# Reshaping a minibinder for a Pseudidiomarina DNA methyltransferase

The starting design is a 63-residue minibinder that lays its second and third helices against the target, methylated-DNA--protein-cysteine methyltransferase from Pseudidiomarina. All structures here are computed models, and the outcomes are predictions drawn from them, not measurements.

Target sequence: MHTVYQASMATPLGPLCITCNSQAITIIEFTDELTARNDDVPLLTQAKRELQDYFSGSRTVFEFPVQPQGTEFQQRVWQALRGIKHGQLASYGEIAKRIGSPKGMRAVGMANRNNPVAIVIPCHRVIGANGTLTGYAGGLDKKAWLLELEGSANRLRQSTS

Starting binder sequence: METRFERSARRYRERGLSIPEQKREFLAELSEMIRRAYREGNEAEYEELFREYREVLRELLAQ

Computed backbone of the complex, before any changes:
Amino acid sequence: MHTVYQASMATPLGPLCITCNSQAITIIEFTDELTARNDDVPLLTQAKRELQDYFSGSRTVFEFPVQPQGTEFQQRVWQALRGIKHGQLASYGEIAKRIGSPKGMRAVGMANRNNPVAIVIPCHRVIGANGTLTGYAGGLDKKAWLLELEGSANRLRQSTS
Amino acid sequence: METRFERSARRYRERGLSIPEQKREFLAELSEMIRRAYREGNEAEYEELFREYREVLRELLAQ
Repeated sequence: MHTVYQASMATPLGPLCITCNSQAITIIEFTDELTARNDDVPLLTQAKRELQDYFSGSRTVFEFPVQPQGTEFQQRVWQALRGIKHGQLASYGEIAKRIGSPKGMRAVGMANRNNPVAIVIPCHRVIGANGTLTGYAGGLDKKAWLLELEGSANRLRQSTS
Repeated sequence: METRFERSARRYRERGLSIPEQKREFLAELSEMIRRAYREGNEAEYEELFREYREVLRELLAQ
């Protein structure tokens, strides 16, 4: 429908692919390879710079606009996730309560896993009951490292089983 | 041949840390090394360090 722009960038966790339209970033996702497509538009340049600063540890807030595509329920979950600040954590149950669906933890977990804008919509900041590390589309190793970068990993439960 | 973790583990044992605690301390140290390598633009280094991070994390989660 509208022009879509893409670029990728290297990160400590592997490549990220960043997609935008003329207005906002619509997708940030981990990929297996850097893409050959490397569109030169100001929004992608801004997003790459801010993500580089984030991975370097010097940025905690992103200023570029995001516009995730999804169902009304997914949008409610993702909006609630954006309320979890850098260095903070929330449980799936807390998110379910915030969106008015306190029995809907499984559905929240599914929406969290289907987050189209990694890192900026901070699905990695949602943890299981008892503070355990569970569920992440990119794998638990990426989730663990993102929480370490954000200074919140020491608040996880130290369960080894 | 001793791994990086095994060399560090002597220091952790002197502090009385359990094996899971030792691995958590090591992961924190690796994370700082990864951030530094990324800031320096040393892609080969941070990729290798993150592979090591994943290995130790998987061991910790399996315990």

On the binder's second helix, Ser31 and Ile34 meet target Trp145, Arg35 lies against target Leu149, and Tyr38 sits among target Thr11, Pro12, Gln52 and Phe55. Binder Arg24 and Arg39 hydrogen-bond to target Gln158 and Ser56, respectively. On the third helix, Tyr46, Phe50, Tyr53, Arg54 and Leu57 span a surface running from the target's Pro12 loop to the helix bearing Asp141, Ala144 and Trp145.

Each round makes substitutions in the binder and compares the variant with the parent sequence, meaning the best design up to that point.

## S31Y + Y38L + F50Y

Is a colleague right to expect S31Y + Y38L + F50Y to bind more poorly than the parent sequence? Yes, predicted binding is far weaker.

The variant has no reliable modeled placement. It puts a bulky ring where Ser31 hydrogen-bonded to target Trp145, removes the Tyr38 ring and its bond to the target's Ala10 backbone, and adds a hydroxyl to Phe50 beside target Leu13. Any of these could be responsible.

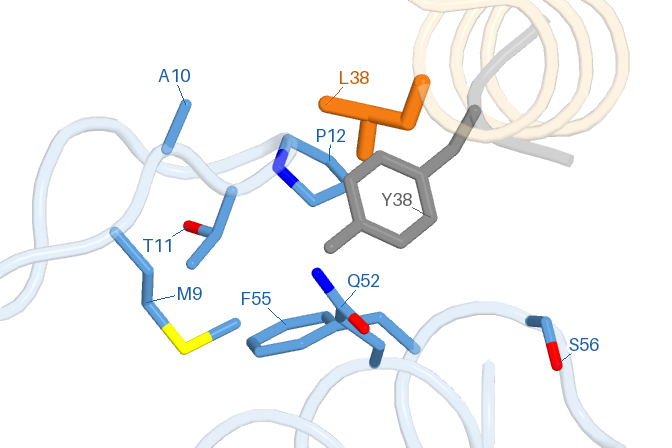
Y38L is shown near target Ala10, Pro12 and Phe55, with the old side chain gray, the new one orange and target residues blue. Throughout, dashed lines are the polar contacts of just the one model drawn; the text counts only contacts that most of the models share.

## L57G + L60F + L61K

Could L57G + L60F + L61K boost affinity for the target? No, it is predicted to reduce it sharply.

Of these third-helix residues, only Leu57 keeps steady contact with the target, at Asp141 and Ala144. Glycine removes that side chain and tends to loosen helices, which may be why the variant finds no dependable fit, though the other substitutions could contribute.

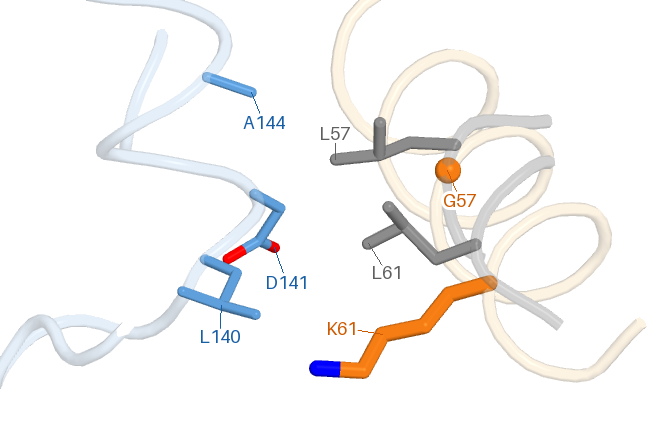
L57G and L61K are overlaid on the earlier design's pose, with target Leu140, Asp141 and Ala144.

## I34T

Is I34T predicted to improve on the parent sequence? Yes, it is an improvement, and it is carried forward.

Threonine is branched like isoleucine, but smaller and more polar, and it keeps the second helix in contact with target Pro12 and Trp145. Elsewhere, binder Tyr53 gains a hydrogen bond to the target's Ala144 backbone, while binder Ser31 loses its bond to target Trp145. The smaller residue may let the helices settle a little differently.

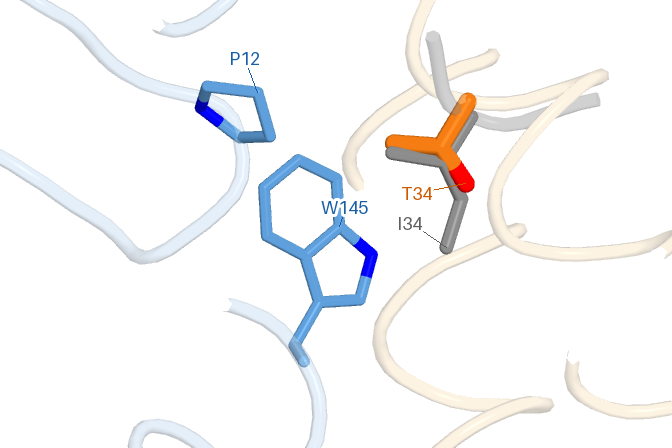
I34T is shown with target Pro12 and Trp145.

## R35Y

Does R35Y weaken or strengthen predicted binding? It weakens it greatly.

In the parent sequence, Arg35 extends from the second helix along target Ser56, Trp145 and Leu149. With tyrosine, the model cannot place the binder with any certainty. A rigid ring probably cannot follow the path of arginine's long, flexible chain, and the lost charge may matter too.

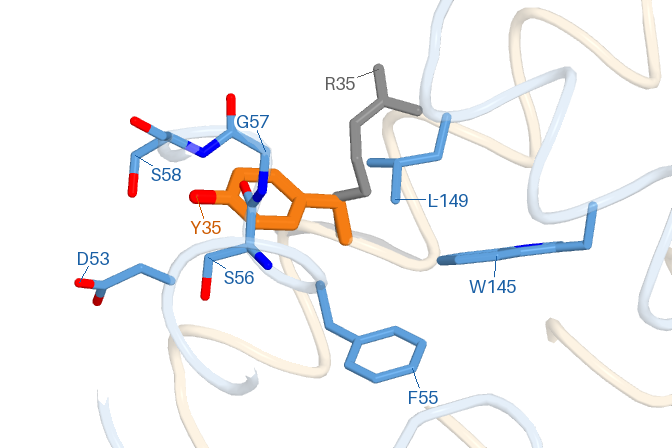
R35Y is overlaid on the earlier design's pose, near target Ser56, Trp145 and Leu149.

## Y38W

If Y38W goes into the binder, is the modeled complex more or less stable? It is much less stable.

Tyr38 nestles between the target's Thr11 and Pro12 on one side and its Gln52 and Phe55 on the other. Tryptophan is also aromatic, yet no convincing arrangement emerges. Its fused rings may be too broad for this space.

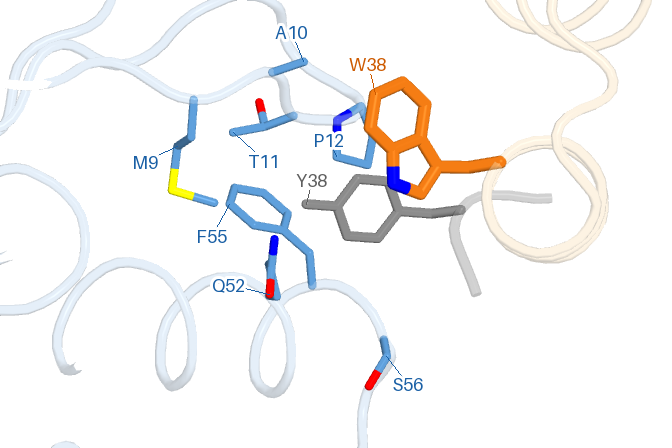
Y38W is shown among target Thr11, Pro12, Gln52 and Phe55.

## Y53H

A colleague suspects that Y53H binds more poorly than the parent sequence; do the predictions agree? Yes, and by a wide margin.

Histidine keeps the third helix touching target Trp145, but loses tyrosine's contact and backbone hydrogen bond with target Ala144. Binder Phe50 also leaves target Lys142, and binder Arg54 loses its salt bridge to target Asp141. The shorter, more polar ring seems to support this helix less well.

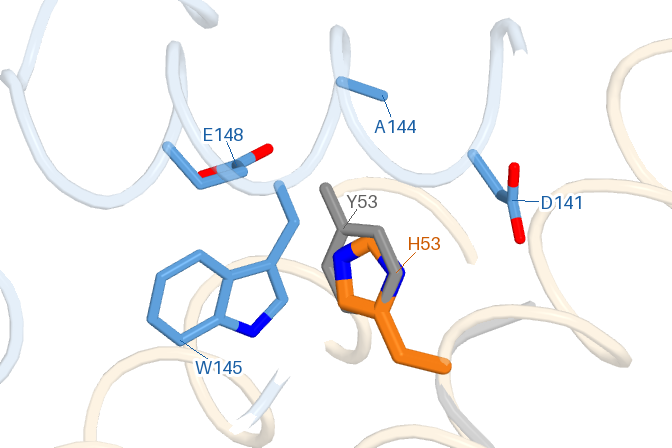
Y53H is shown with target Ala144, Trp145 and Glu148.

## Y38S

Could Y38S raise the binder's affinity? No, the expected affinity falls steeply.

Serine retains a hydroxyl, but is probably too short to reach the target's Ala10 backbone or cover target Pro12 and Phe55. The binder's position becomes uncertain. Together with the tryptophan result, this suggests a site that needs filling but has limited room.

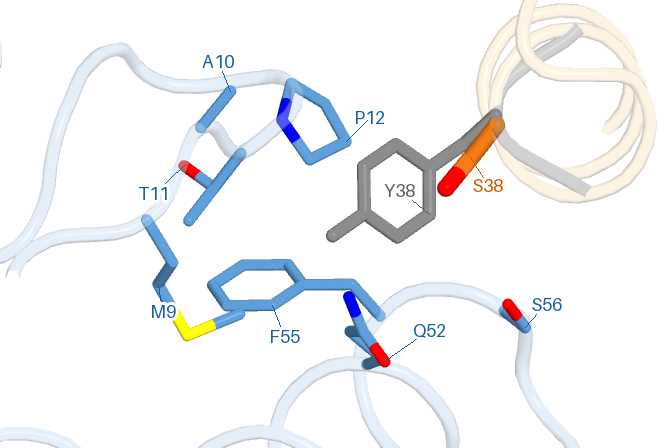
Y38S is overlaid on the earlier design's pose, near target Ala10, Pro12 and Phe55.

## R35I + Y38W + Y46R

Is R35I + Y38W + Y46R a predicted advance over the parent sequence? No, it is a large step backward.

No trustworthy complex results. Isoleucine shortens the reach of position 35 toward target Leu149, and arginine replaces the third-helix Tyr46 ring that rested against target Thr11 and Pro12. Since Y38W fares badly alone, this round says little about either companion.

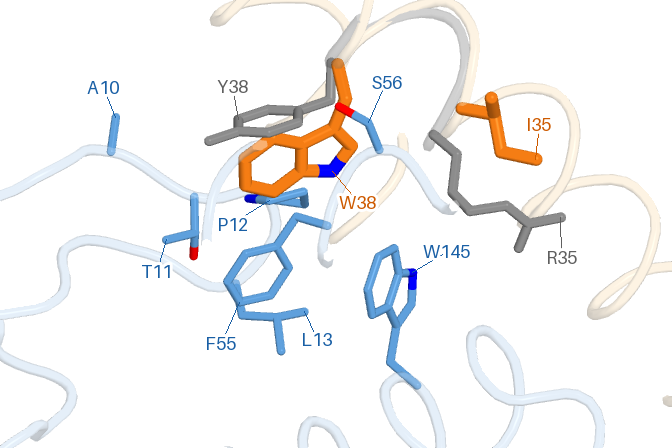
Y38W and R35I are overlaid on the earlier design's pose, near target Pro12, Phe55 and Trp145.

## L57M

Does L57M strengthen or weaken binding in the model? It weakens it considerably.

Methionine touches target Asp141 and Ala144 just as leucine does, while binder Phe50 trades contact with target Asp141 for target Pro12. These small shifts do not explain so large a drop. A more flexible chain that reaches no new surface may simply cost more to hold in place.

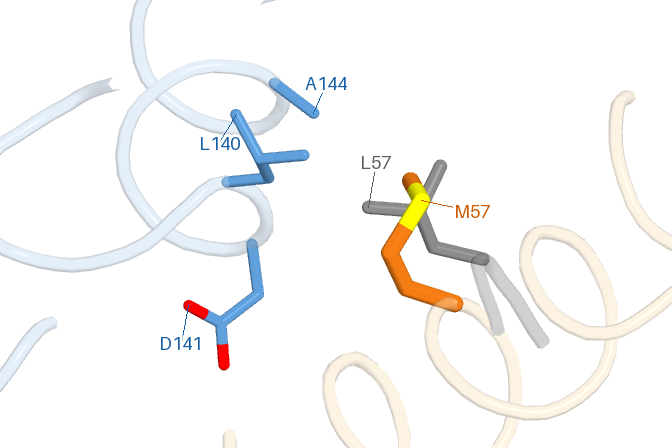
L57M is shown with target Leu140, Asp141 and Ala144.

## Y38M + Y53L + R58N

Would Y38M + Y53L + R58N make the complex more or less stable? It is predicted to be far less stable.

The variant lacks a well-defined docking position. Both tyrosines give up their rings and their hydrogen bonds to the target backbone, at Ala10 and Ala144, whereas Arg58 had no lasting contact to lose. The missing rings are plausible causes, but the effects cannot be separated.

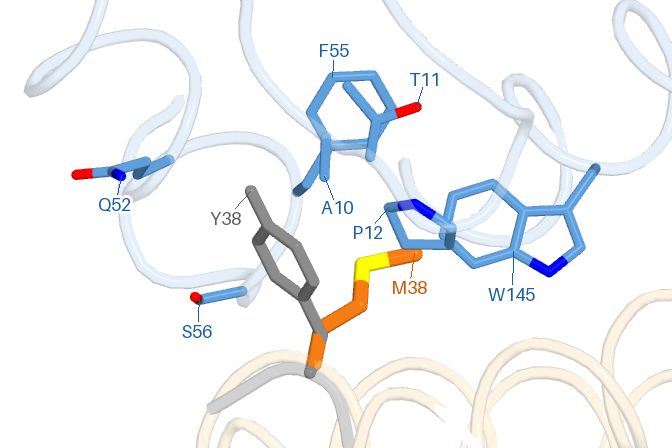
Y38M is overlaid on the earlier design's pose, near target Pro12, Gln52 and Phe55.

## R58G

Is it true that R58G binds more poorly than the parent sequence? Yes, much more poorly, according to the prediction.

Neither arginine nor glycine at this third-helix position touches the target consistently, so the contacts offer no explanation. Glycine may destabilize the helix, or the positive charge may have helped at a distance from target Asp141.

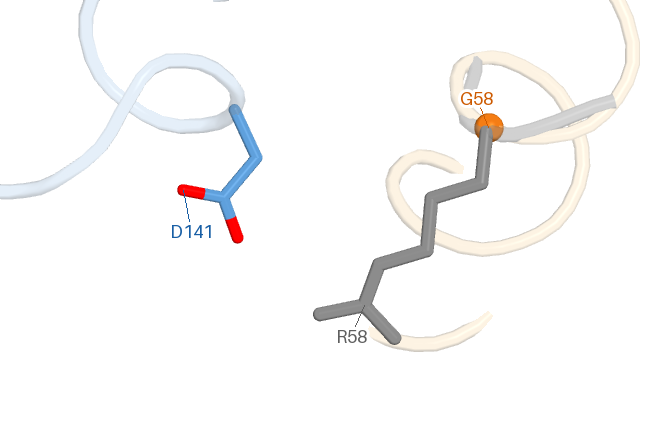
R58G is shown with target Asp141.

## R24L + R35Q + R39M

Could R24L + R35Q + R39M tighten binding? No, modeled binding is much looser.

Three positive charges leave the second helix together, and the binder no longer settles clearly on the target. Arg24 only grazed target Arg157 and Gln158, but Arg35 lay along target Leu149 and Arg39 hydrogen-bonded to the target's Ser56 backbone. Lost contacts and altered charge could both play a part.

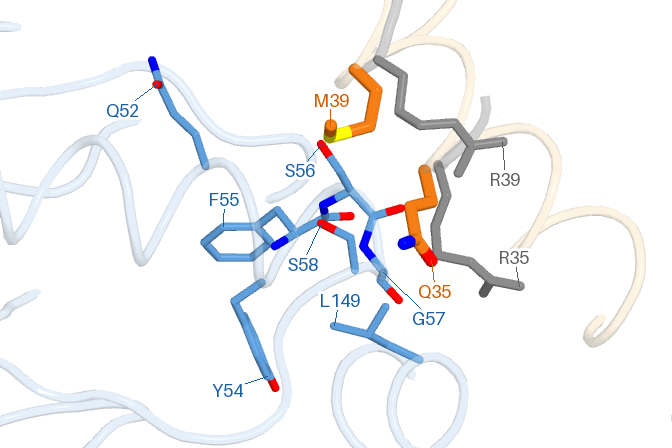
R35Q and R39M are overlaid on the earlier design's pose, near target Phe55, Ser56 and Leu149.

## S31A + Y38F + L57F

Is S31A + Y38F + L57F expected to outperform the parent sequence? Yes, it improves predicted binding, and all three substitutions join I34T in the new parent sequence.

Ala31, a small residue that favors helices, touches target Trp145 as well as Glu148. Phe38 gives up the hydrogen bond to target Ala10 but keeps the ring's other contacts, so the hydroxyl appears dispensable in this combination. Phe57 retains target Asp141 and Ala144 and extends to the hydrophobic target residues Leu133 and Leu140.

Elsewhere, binder Arg35 gains a hydrogen bond to the target's Ser56 backbone, Tyr53 loses its bond to target Ala144, and Phe50 exchanges target Asp141 for Pro12. The added hydrophobic coverage is an attractive explanation, but no single substitution can take the credit.

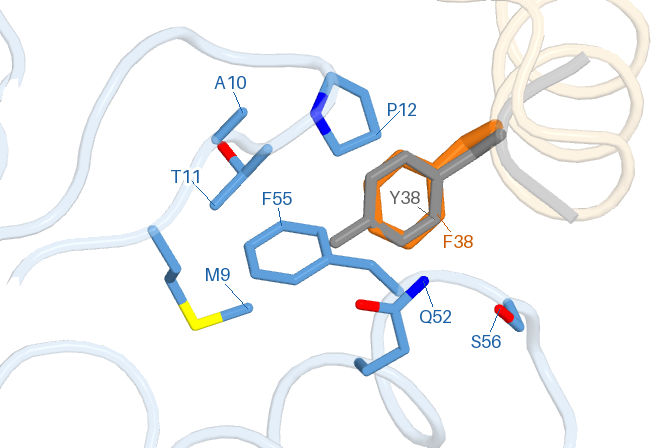
Y38F is shown among target Ala10, Thr11, Pro12, Gln52 and Phe55.

## A28L + F50G + L61I

Does A28L + F50G + L61I weaken or strengthen the predicted interaction? It weakens it severely.

Phe50 fills the space among target Pro12, Leu13 and Trp145, whereas glycine only brushes Pro12. Position 28 still just skims target Glu148, and position 61 stays clear of the target. Binder Ala31, Arg35 and Phe38 each lose an interaction, and new ones, including a salt bridge from binder Arg58 to target Asp141, do not compensate. The cavity at position 50 is the likeliest cause, though it is not tested alone.

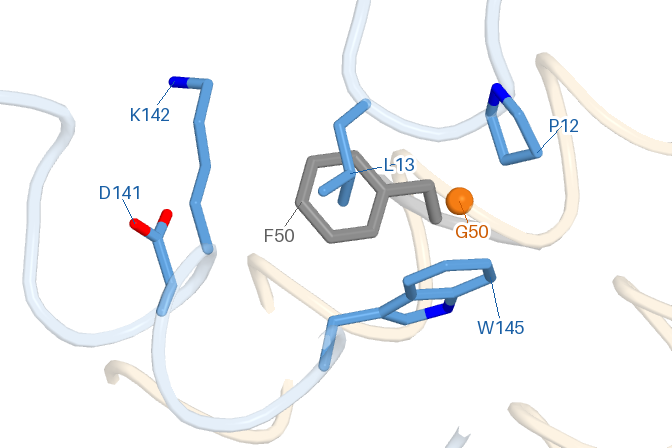
F50G is shown with target Pro12, Leu13 and Trp145.

## R54K

With R54K in the binder, is the computed complex more or less stable? It is substantially less stable.

Lysine preserves both the positive charge and the third helix's contact with target Asp141, so the contacts leave this result unexplained. Arginine's longer reach and flat guanidinium group may suit the site better.

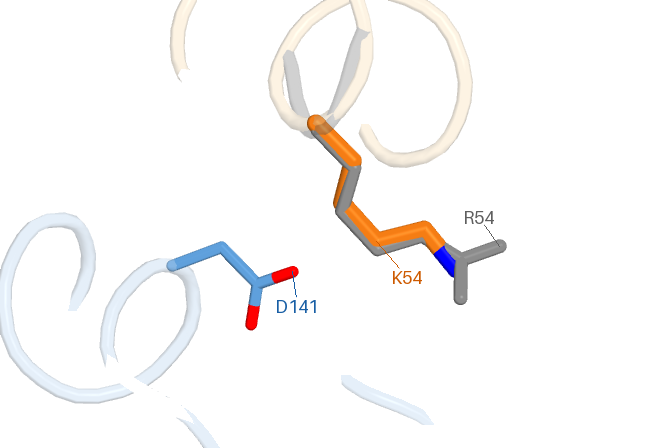
R54K is shown with target Asp141.

## F50M

Would a colleague be right that F50M binds more poorly than the parent sequence? Yes, it is predicted to bind far more poorly.

Methionine is hydrophobic too, but the modeled binder loses its definite seat on the target. The space among target Pro12, Leu13 and Trp145 seems to prefer a flat, rigid phenyl ring to a flexible chain.

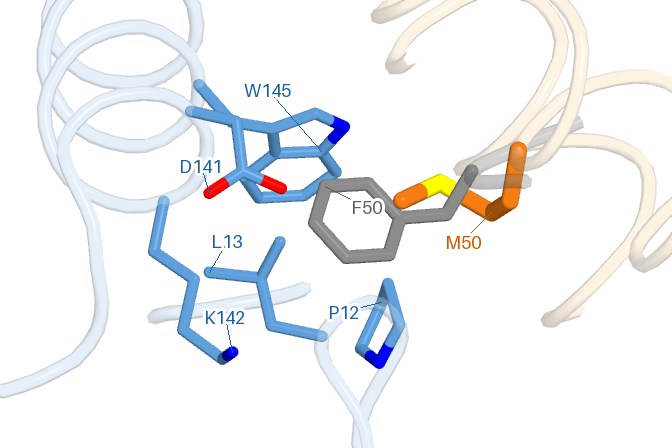
F50M is shown with target Pro12, Leu13 and Trp145.

## F38W + Y53F + F57L

Could F38W + Y53F + F57L increase affinity? No, predicted affinity drops heavily.

Trp38 touches target Ala10, Thr11 and Pro12 but abandons target Gln52 and Phe55. Phe53 touches target Ala144 and Trp145 but cannot make tyrosine's hydrogen bond, now to the Trp145 backbone. Leu57 falls short of target Leu133 and Leu140. Binder Tyr46 gains a bond to the target's Pro12 backbone, but Ala31 and Thr34 both part from target Trp145, and Thr34 from Pro12. Tryptophan may be prying the second helix away, though the blame could be shared.

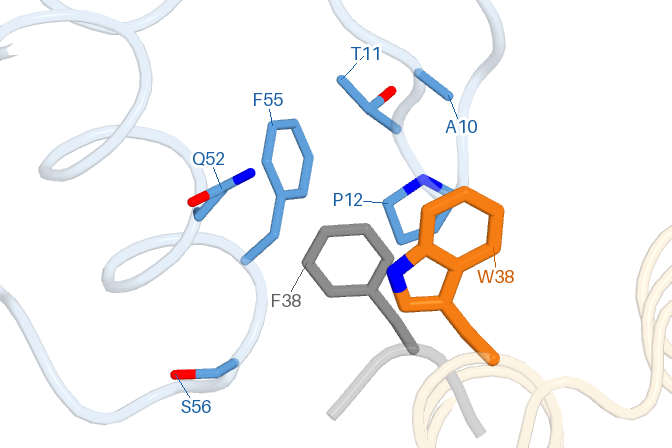
F38W is shown with target Ala10, Thr11, Pro12, Gln52 and Phe55.

## The resulting design

The best design carries S31A + I34T + Y38F + L57F. Its modeled interface is well defined, and it is predicted to bind far better than the starting design.

Final binder sequence: METRFERSARRYRERGLSIPEQKREFLAELAEMTRRAFREGNEAEYEELFREYREVFRELLAQ

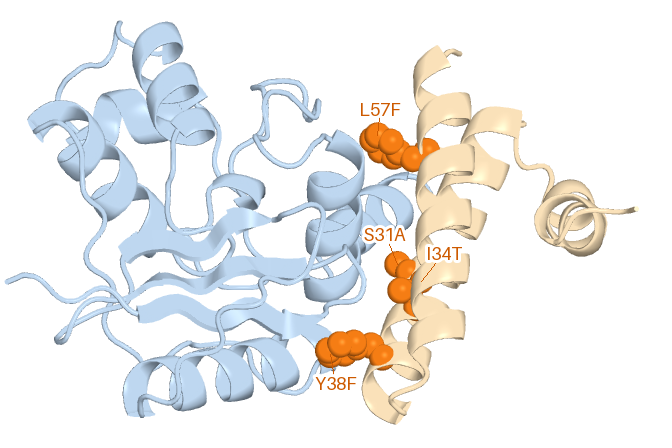
The whole final complex is shown with the target pale blue, the binder pale orange and the side chains that differ from the start as orange spheres.

## What this target wants from a binder

The predictions favor an aromatic core around target Pro12 and Trp145. Binder position 38 suits a single six-membered ring, phenylalanine or tyrosine, and position 50 suits phenylalanine. Tyrosine at 53 lies against target Trp145 and hydrogen-bonds to the nearby backbone, while Tyr46, never changed alone, covers target Thr11 and Pro12.

Small side chains are favored where the second helix crosses target Trp145: threonine at 34 and, within the successful combination, alanine at 31. In that same combination, phenylalanine at 57 reaches target Leu133 and Leu140. At the rim, the models favor keeping arginine at 35, near target Ser56 and Leu149, and at 54, beside target Asp141.

The predictions argue against tryptophan or serine at 38, tyrosine at 35, methionine at 50 or 57, histidine at 53, lysine at 54, and glycine in the third helix, even at a position that makes no steady contact with the target.